The target is large ribosomal subunit protein uL23 from Nitrososphaeria.

Target sequence: MSKEIDDNIHSIILRPYITEKTFNLIEKENKLTFIVADSASKKDVSEAIKTMYEGNVKEVNIFRTIQGKKAIIRFVKDDEARQLATRLGLV

Starting nanobody, numbered sequentially along the chain: QVKLQQSGGGLVQPGGSLRLSCAASESLLGISYWGWYRQAPGNQRELVATITERGRARYADSVKGRFTISRDNAKNTVYLQMNNLEPGDTAVYYCNLRLQRAFRPGQNYWGQGTQVTVSS

Co-folded model of the target and the binder:
Amino acid sequence: MSKEIDDNIHSIILRPYITEKTFNLIEKENKLTFIVADSASKKDVSEAIKTMYEGNVKEVNIFRTIQGKKAIIRFVKDDEARQLATRLGLV
Amino acid sequence: QVKLQQSGGGLVQPGGSLRLSCAASESLLGISYWGWYRQAPGNQRELVATITERGRARYADSVKGRFTISRDNAKNTVYLQMNNLEPGDTAVYYCNLRLQRAFRPGQNYWGQGTQVTVSS
């Protein structure tokens, strides 16, 4: 199977994570936050965002919390996080 | 609840063509990501093609140049046009819809499957 079709990317992004704080990241820092699979690396998250949501990823920060592994994605284009959040129905 | 209804498929000679369709039971809100998978007897299910919300298609090497995935958002339907079919394409084909919506885990829907048989 071709590397360009990676079935594992479907299991990387679990759900958007929206709180008052992460909403401010959307508006002020062009960042969107997701809960991701426990096994996910920065590379996995970046590829999943690029492939499934067609996002232009600039930076991914991953950290573990009590709710699970979280990824904060910073986008290349201004306002891209807000636009994606709108498409997801978050705002 | 979203249900996927497949149609198309059947028996065809090598070199022939078939078109598969997969329709969702309702309008899709959120970001939708469609795929076609296939499973031959004794084999694991394999990914054949995907198409993004904005229409970007990707293909397995084994079907590049012969298969085309497309979508019609107005009909909530994904298609797989299969040309130059080979006996190795014989399998049950499944459509898959991954739907990401606000405030919910991503949802994963499968069609019922349709048999494609390529034999002389």

All structures and outcomes here are computed rather than measured, with each effect judged by comparing predicted interfaces.

## Candidate 1: Arg54Tyr

Arg54Tyr replaces a positive side chain in the binder's CDR2 with an aromatic one. The starting design has no reliable placement on the target, so the arginine's partners are unknown. Predicted binding is about the same. The tyrosine lies against the target's Tyr53, Glu54 and Arg87 and hydrogen-bonds to Arg87, but these contacts bring no clear gain. The starting sequence remains the working design.

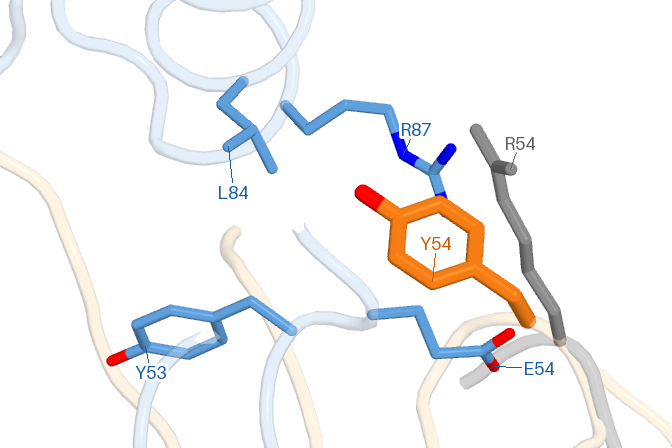
Arg54Tyr, with the old side chain in gray, the new one in orange, and the target's Tyr53, Glu54, Leu84 and Arg87 in blue. Throughout, dashed lines are the polar contacts of just the one model drawn; only those that persist from model to model count as bonds in the text.

## Candidate 2: Ile31Pro, Arg58Tyr, Gln100Leu

This candidate changes each CDR, through Ile31Pro, Arg58Tyr and Gln100Leu, at positions with no assignable partners. It is predicted to bind more weakly and is dropped. Its placement is also uncertain, so contacts cannot explain the loss.

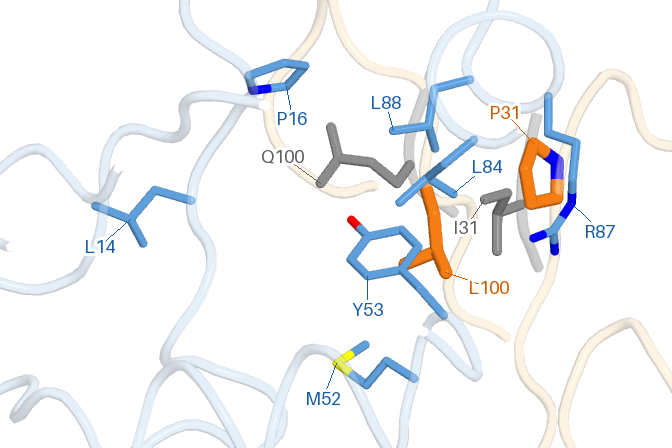
Gln100Leu and Ile31Pro, with target residues including Pro16, Tyr53 and Leu88.

## Candidate 3: Ile31Ala, Arg58Lys

Ile31Ala trims a hydrophobic side chain in CDR1, while Arg58Lys keeps a positive charge in CDR2. Neither old residue has defined contacts. The modelled interaction gets weaker, and the pair is set aside. Lost nonpolar surface is a possible cause, but there is no dependable structure to confirm it.

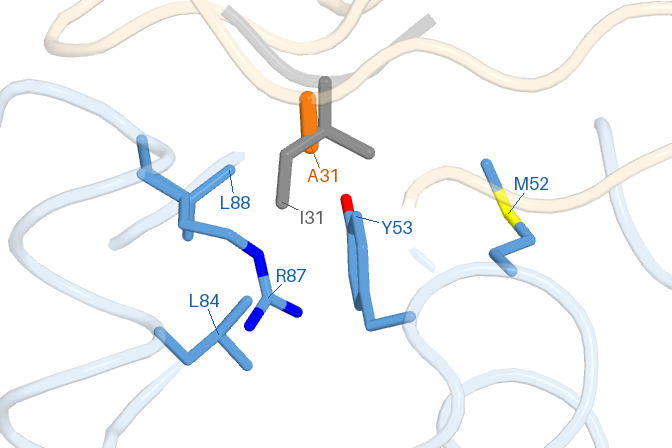
Ile31Ala, with the target's Met52, Tyr53, Leu84, Arg87 and Leu88.

## Candidate 4: Thr52Lys, Gly106Tyr

Thr52Lys in CDR2 and Gly106Tyr in CDR3 enlarge small residues whose surroundings are unknown. Together they are predicted to be harmful, and neither is kept. The binder still finds no convincing position, leaving the cause open.

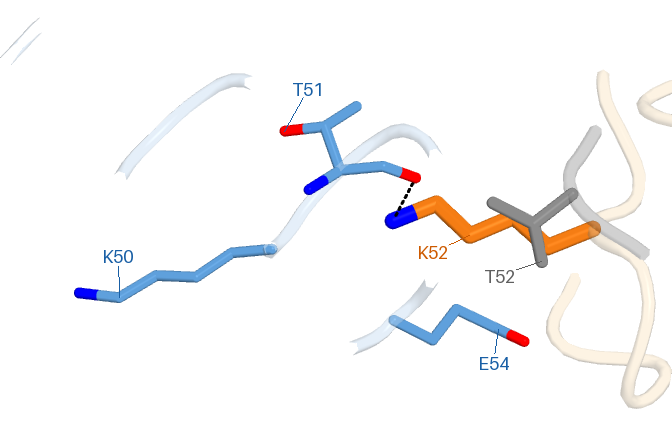
Thr52Lys, with the target's Lys50, Thr51 and Glu54.

## Candidate 5: Tyr59Ile

Tyr59Ile exchanges a CDR2 aromatic ring, with no established partner, for a branched aliphatic group. The swap is predicted to be harmless but no help. Placement remains unresolved, and the working design stays as it is.

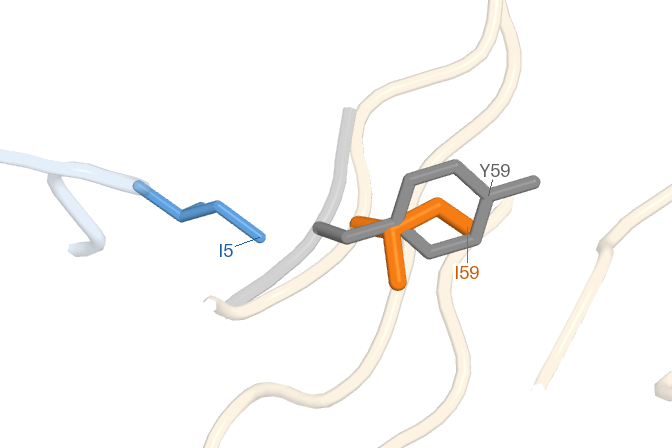
Tyr59Ile, with the target's Ile5.

## Candidate 6: Arg54Gln, Arg98His

Arg54Gln in CDR2 and Arg98His in CDR3 replace arginines of unknown contacts with polar, largely neutral residues. By the model, the candidate is about as likely to bind as before, and it is not adopted. Removing positive charge in this way does not settle the binder on the target.

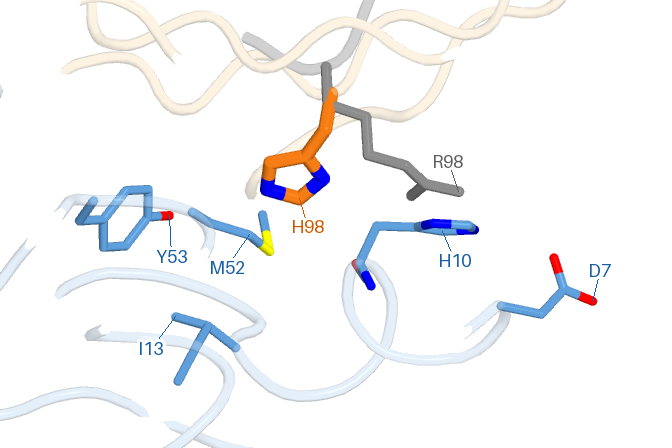
Arg98His, with the target's Asp7, His10, Ile13, Met52 and Tyr53.

## Candidate 7: Asn96Arg, Arg98Leu

Asn96Arg and Arg98Leu move a positive charge along CDR3 and leave a hydrophobic residue in its former place. Neither original residue has a known partner. The candidate is predicted to bind more tightly and becomes the working design.

A defined interface now appears. The binder's Arg96 rests against the target's Asp7 and hydrogen-bonds to His10 and to the backbone of Asp6 and Asp7. The binder's Leu98 nestles against the target's Ile9, His10 and Met52. The pair probably works by matching a cation to an acidic stretch and a leucine to a largely nonpolar patch, though neither swap is tested alone.

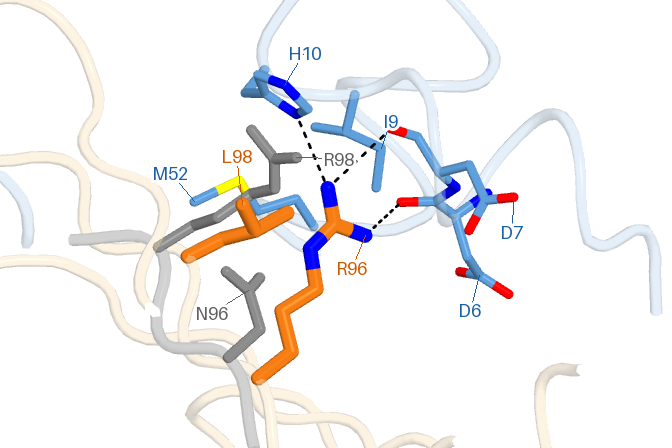
Asn96Arg and Arg98Leu, with the target's Asp6, Asp7, Ile9, His10 and Met52.

## Candidate 8: Gly30Asp, Arg54Gly, Arg58Pro

Gly30Asp changes a CDR1 residue that grazes the target's Arg87. In CDR2, Arg54Gly alters a residue that contacts the target's Glu54 and the like-charged Arg87, with its backbone hydrogen-bonded to Glu54. Arg58Pro replaces a side chain lying against the target's Met1.

The modelled interaction gets much weaker, and the swaps are discarded. The binder loses its defined placement. Glycine and proline may together disturb the shape of CDR2, but no single swap can be blamed.

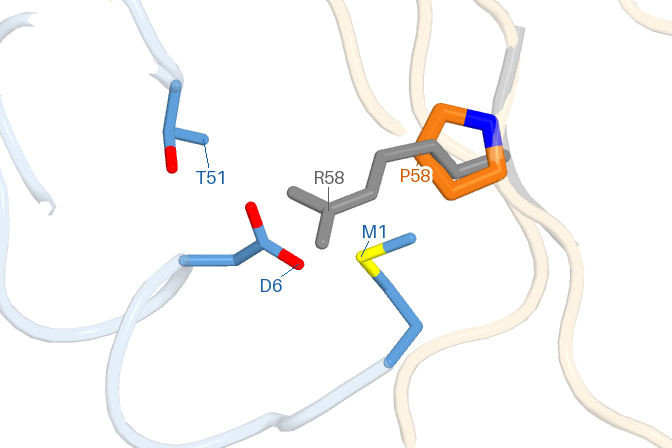
Arg58Pro laid onto the earlier design's pose, with the target's Met1, Asp6 and Thr51.

## Candidate 9: Arg56Ser, Gln100Leu

Arg56Ser shortens a CDR2 residue that just reaches the target's Glu54. Gln100Leu replaces a CDR3 glutamine that sits against the target's Pro16, Tyr53 and Leu88 and hydrogen-bonds to Tyr53. This candidate is less likely to bind, by the model, and is not kept. No new contacts can be trusted, though leucine's inability to make that hydrogen bond may matter in this setting.

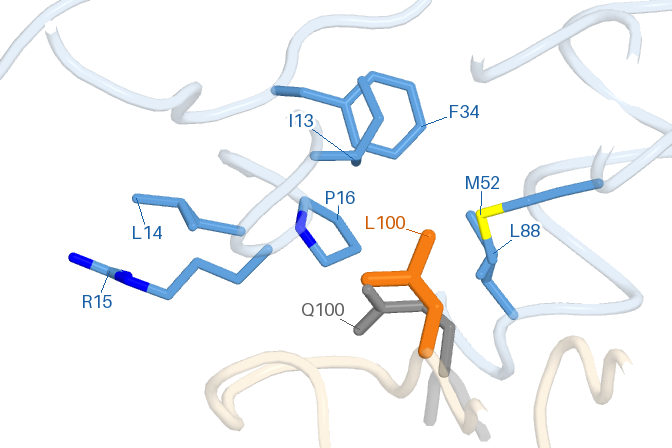
Gln100Leu, with target residues including Ile13, Pro16, Met52 and Leu88.

## Candidate 10: Tyr59Phe

Tyr59Phe removes the hydroxyl from a CDR2 residue that brushes the target's Met1. Predicted binding hardly changes, and tyrosine stays. The phenylalanine has no lasting target contact. Isoleucine is also neutral here in candidate 5, which suggests a peripheral position.

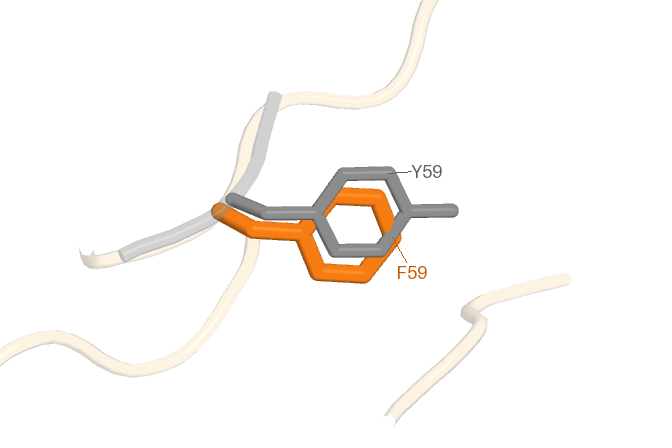
Tyr59Phe, with no target residue near enough to be drawn.

## Candidate 11: Arg104Glu

Arg104Glu reverses the charge of a CDR3 residue that skims the target's Leu14, Arg15 and Pro16. The swap is predicted to be helpful and enters the working design.

The glutamate touches the same residues just as lightly, while the binder's neighboring Phe103 gains contact with the target's Ile18. Relief of repulsion near the target's Arg15 may let the loop settle, although no salt bridge appears.

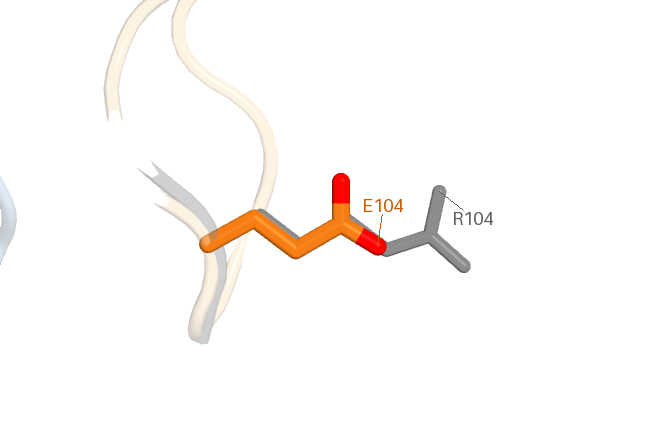
Arg104Glu, with no target residue within drawing distance.

## Candidate 12: Gln100Leu

Gln100Leu is now made alone. The glutamine still lies among the target's Pro16, Tyr53 and Leu88, hydrogen-bonded to Tyr53. The candidate is predicted to bind far more weakly, so the working design is unchanged.

The leucine meets the target's Ile13, Met52 and Leu88, and other contacts rearrange. The binder's Gly30, Ile31 and Arg54 gain interactions with the target's Arg87, Leu84 and Tyr53, respectively. However, the binder's Arg54 loses its backbone hydrogen bond to the target's Glu54, and its Arg58 loses a salt bridge to the target's Asp6. In this background, leucine seems to find a different hydrophobic seat at a cost to CDR2.

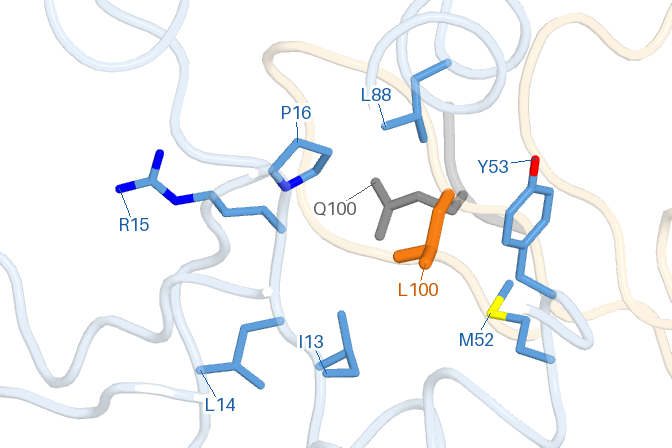
Gln100Leu, with target residues including Ile13, Pro16, Met52, Tyr53 and Leu88.

## Candidate 13: Arg56Ser, Gln100Leu, Gly106Ile

Arg56Ser and Gln100Leu are combined with Gly106Ile in CDR3. Beforehand, the arginine grazes the target's Glu54, the glutamine holds its place by the target's Pro16, Tyr53 and Leu88, and the glycine shares a backbone hydrogen bond with the target's Leu14. The modelled interaction gets much stronger, and all three swaps join the working design.

The binder's Ile106 keeps the backbone bond and adds packing against the target's Leu14. Its Leu100 now sits by the target's Pro16, Tyr53 and Leu88, while its Ser56 remains marginal. The whole binder shifts: its Tyr33 leaves the target's Asp6 for His10, its Tyr37 settles against the target's Asp7, and its Ile31 parts from the target's Met52.

Isoleucine may anchor CDR3 so that leucine fits where glutamine did. That remains an inference, since Gly106Ile is not tested alone and candidate 9 also lacks Arg104Glu. Bulk at position 106 is no guarantee either, given the tyrosine in candidate 4.

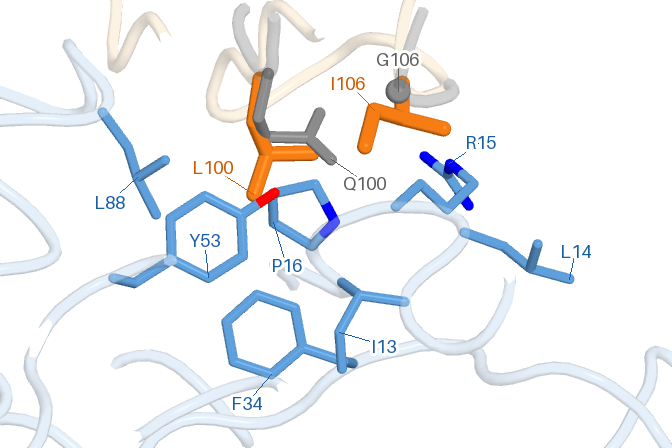
Gln100Leu and Gly106Ile, with target residues including Leu14, Pro16, Tyr53 and Leu88.

## Candidate 14: Phe103Tyr

Phe103Tyr adds a hydroxyl to the CDR3 ring that lies against the target's Ile18 and Leu90. Modelled binding is essentially unchanged, and phenylalanine is retained.

The tyrosine keeps both contacts and adds a backbone hydrogen bond to the target's Arg15. Elsewhere, the binder's Lys64 hydrogen-bonds to the target's Ser2, and its Arg58 nears the target's like-charged Lys3. The ring common to both residues is probably what matters.

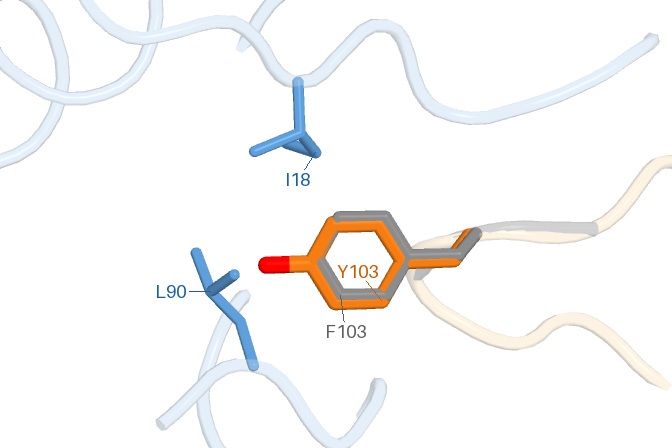
Phe103Tyr, with the target's Ile18 and Leu90.

## Candidate 15: Ile31Pro, Arg58Ile, Ile106Pro

Ile31Pro replaces a CDR1 side chain nestled against the target's Tyr53, Arg87 and Leu88. Arg58Ile changes a residue hydrogen-bonded to the target's Thr51, and Ile106Pro alters the one paired with the target's Leu14. By the model, the candidate is far less likely to bind, and it is dropped.

No reliable placement survives. Proline lacks an amide hydrogen and restricts the backbone, so it could break the pairing with the target's Leu14 or distort CDR1. The swaps' separate effects are unknown.

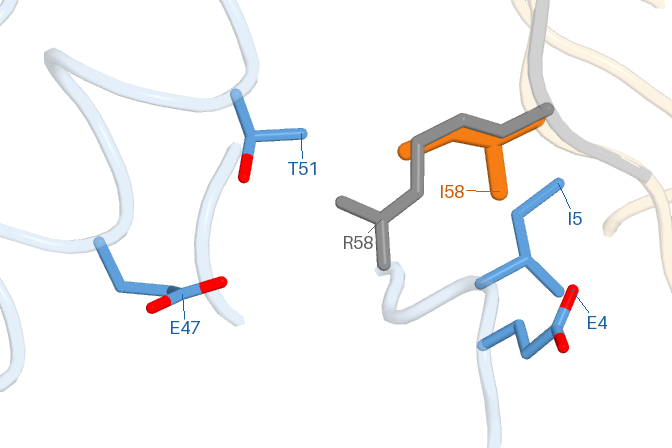
Arg58Ile laid onto the earlier design's pose, with the target's Glu4, Ile5, Glu47 and Thr51.

## Candidate 16: Glu53Ser, Arg96Asn, Phe103Tyr

Glu53Ser in CDR2 and Arg96Asn in CDR3 replace residues that form salt bridges with the target's Arg87 and Asp7, respectively. Phe103Tyr again changes the ring beside the target's Ile18 and Leu90. The combination is predicted to be very harmful and is not carried forward.

The binder's Ser53 scarcely reaches the target's Arg87, and its Asn96 has no stable partner. Its Tyr33 and Tyr37 lose their hydrogen bonds to the target's His10, with Tyr33 moving toward the target's Ile9 and Thr51. The new tyrosine keeps the ring's contacts and is neutral alone, so losing one or both salt bridges is the likely cause.

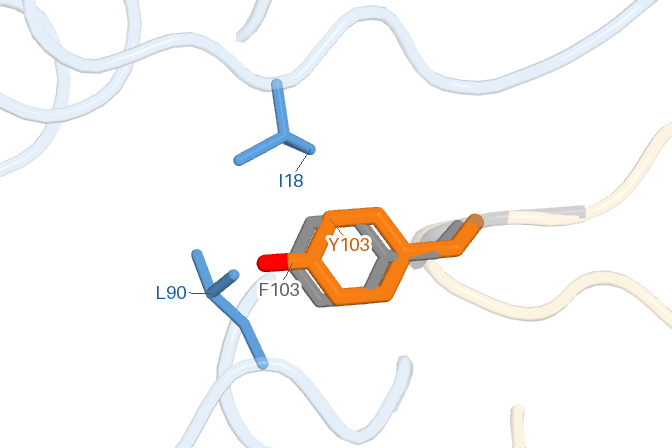
Phe103Tyr in this candidate, with the target's Ile18 and Leu90.

## Candidate 17: Leu100Gln, Phe103Gly

Leu100Gln restores glutamine where leucine meets the target's Pro16, Tyr53 and Leu88. Phe103Gly removes the ring lying against the target's Ile18 and Leu90. The candidate is predicted to bind much more weakly, and the working design stands.

The glutamine regains its hydrogen bond to the target's Tyr53 but lacks the packing against Pro16, and the glycine only skims the target's Pro16, Leu88 and Leu90. The binder shifts, returning its Tyr33 from the target's His10 to Asp6. Reduced hydrophobic contact along CDR3 is a plausible cause, though the two swaps cannot be separated.

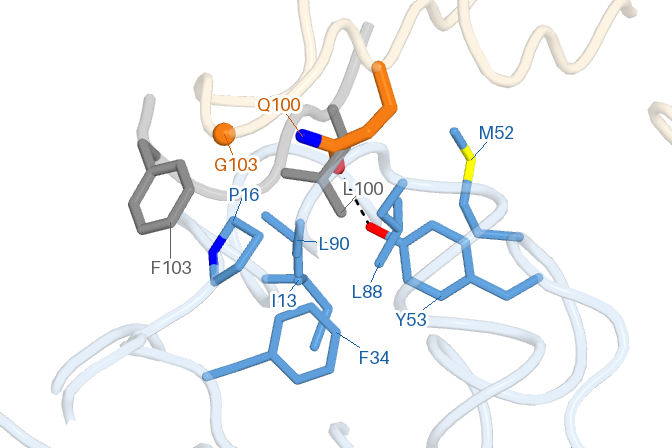
Leu100Gln and Phe103Gly, with target residues including Pro16, Tyr53, Leu88 and Leu90.

## What the target wants

The best design overall is candidate 13, which carries Arg56Ser, Asn96Arg, Arg98Leu, Gln100Leu, Arg104Glu and Gly106Ile. Its interface is modelled with confidence, and it is predicted to bind far more tightly than the starting nanobody.

Final sequence: QVKLQQSGGGLVQPGGSLRLSCAASESLLGISYWGWYRQAPGNQRELVATITERGSARYADSVKGRFTISRDNAKNTVYLQMNNLEPGDTAVYYCRLLLLRAFEPIQNYWGQGTQVTVSS

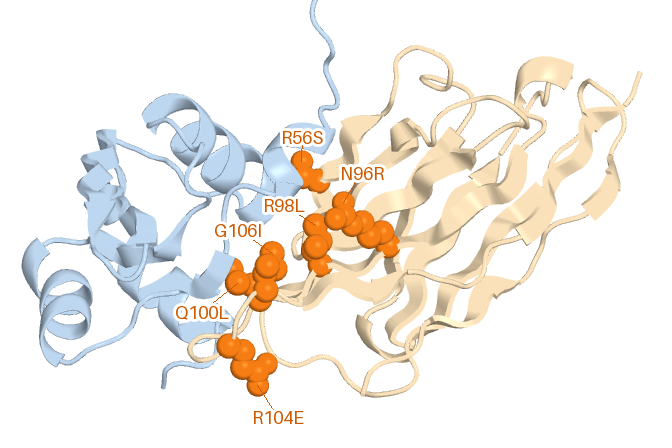
The final complex, with the target in pale blue, the binder in pale orange, and side chains that differ from the start as orange spheres.

The predictions favor a largely hydrophobic CDR3. The binder's Leu98 covers the target's His10 and Met52, its Leu100 covers the target's Pro16, Tyr53 and Leu88, and an aromatic ring at 103 meets the target's Ile18 and Leu90. Backbone hydrogen bonds from the binder's Ala102 and Ile106 fasten this loop to the target's Leu88 and Leu14. Leucine at 100 depends on context, being favored only alongside the binder's Ser56, Glu104 and Ile106.

Around that core, the predictions favor complementary charges: arginine at 96 for the target's Asp7, glutamate at 53 for its Arg87, and glutamate over arginine at 104, near its Arg15. The binder's Tyr33 and Tyr37 add hydrogen bonds to the target's His10, while position 59 appears tolerant.

They disfavor removing both salt bridges, stripping hydrophobic side chains from 100 and 103 together, and introducing leucine at 100 alone. Every combination that puts proline into a binding loop or replaces the binder's Ile31 or Arg58 is also predicted to weaken binding, although none of those swaps is tested by itself.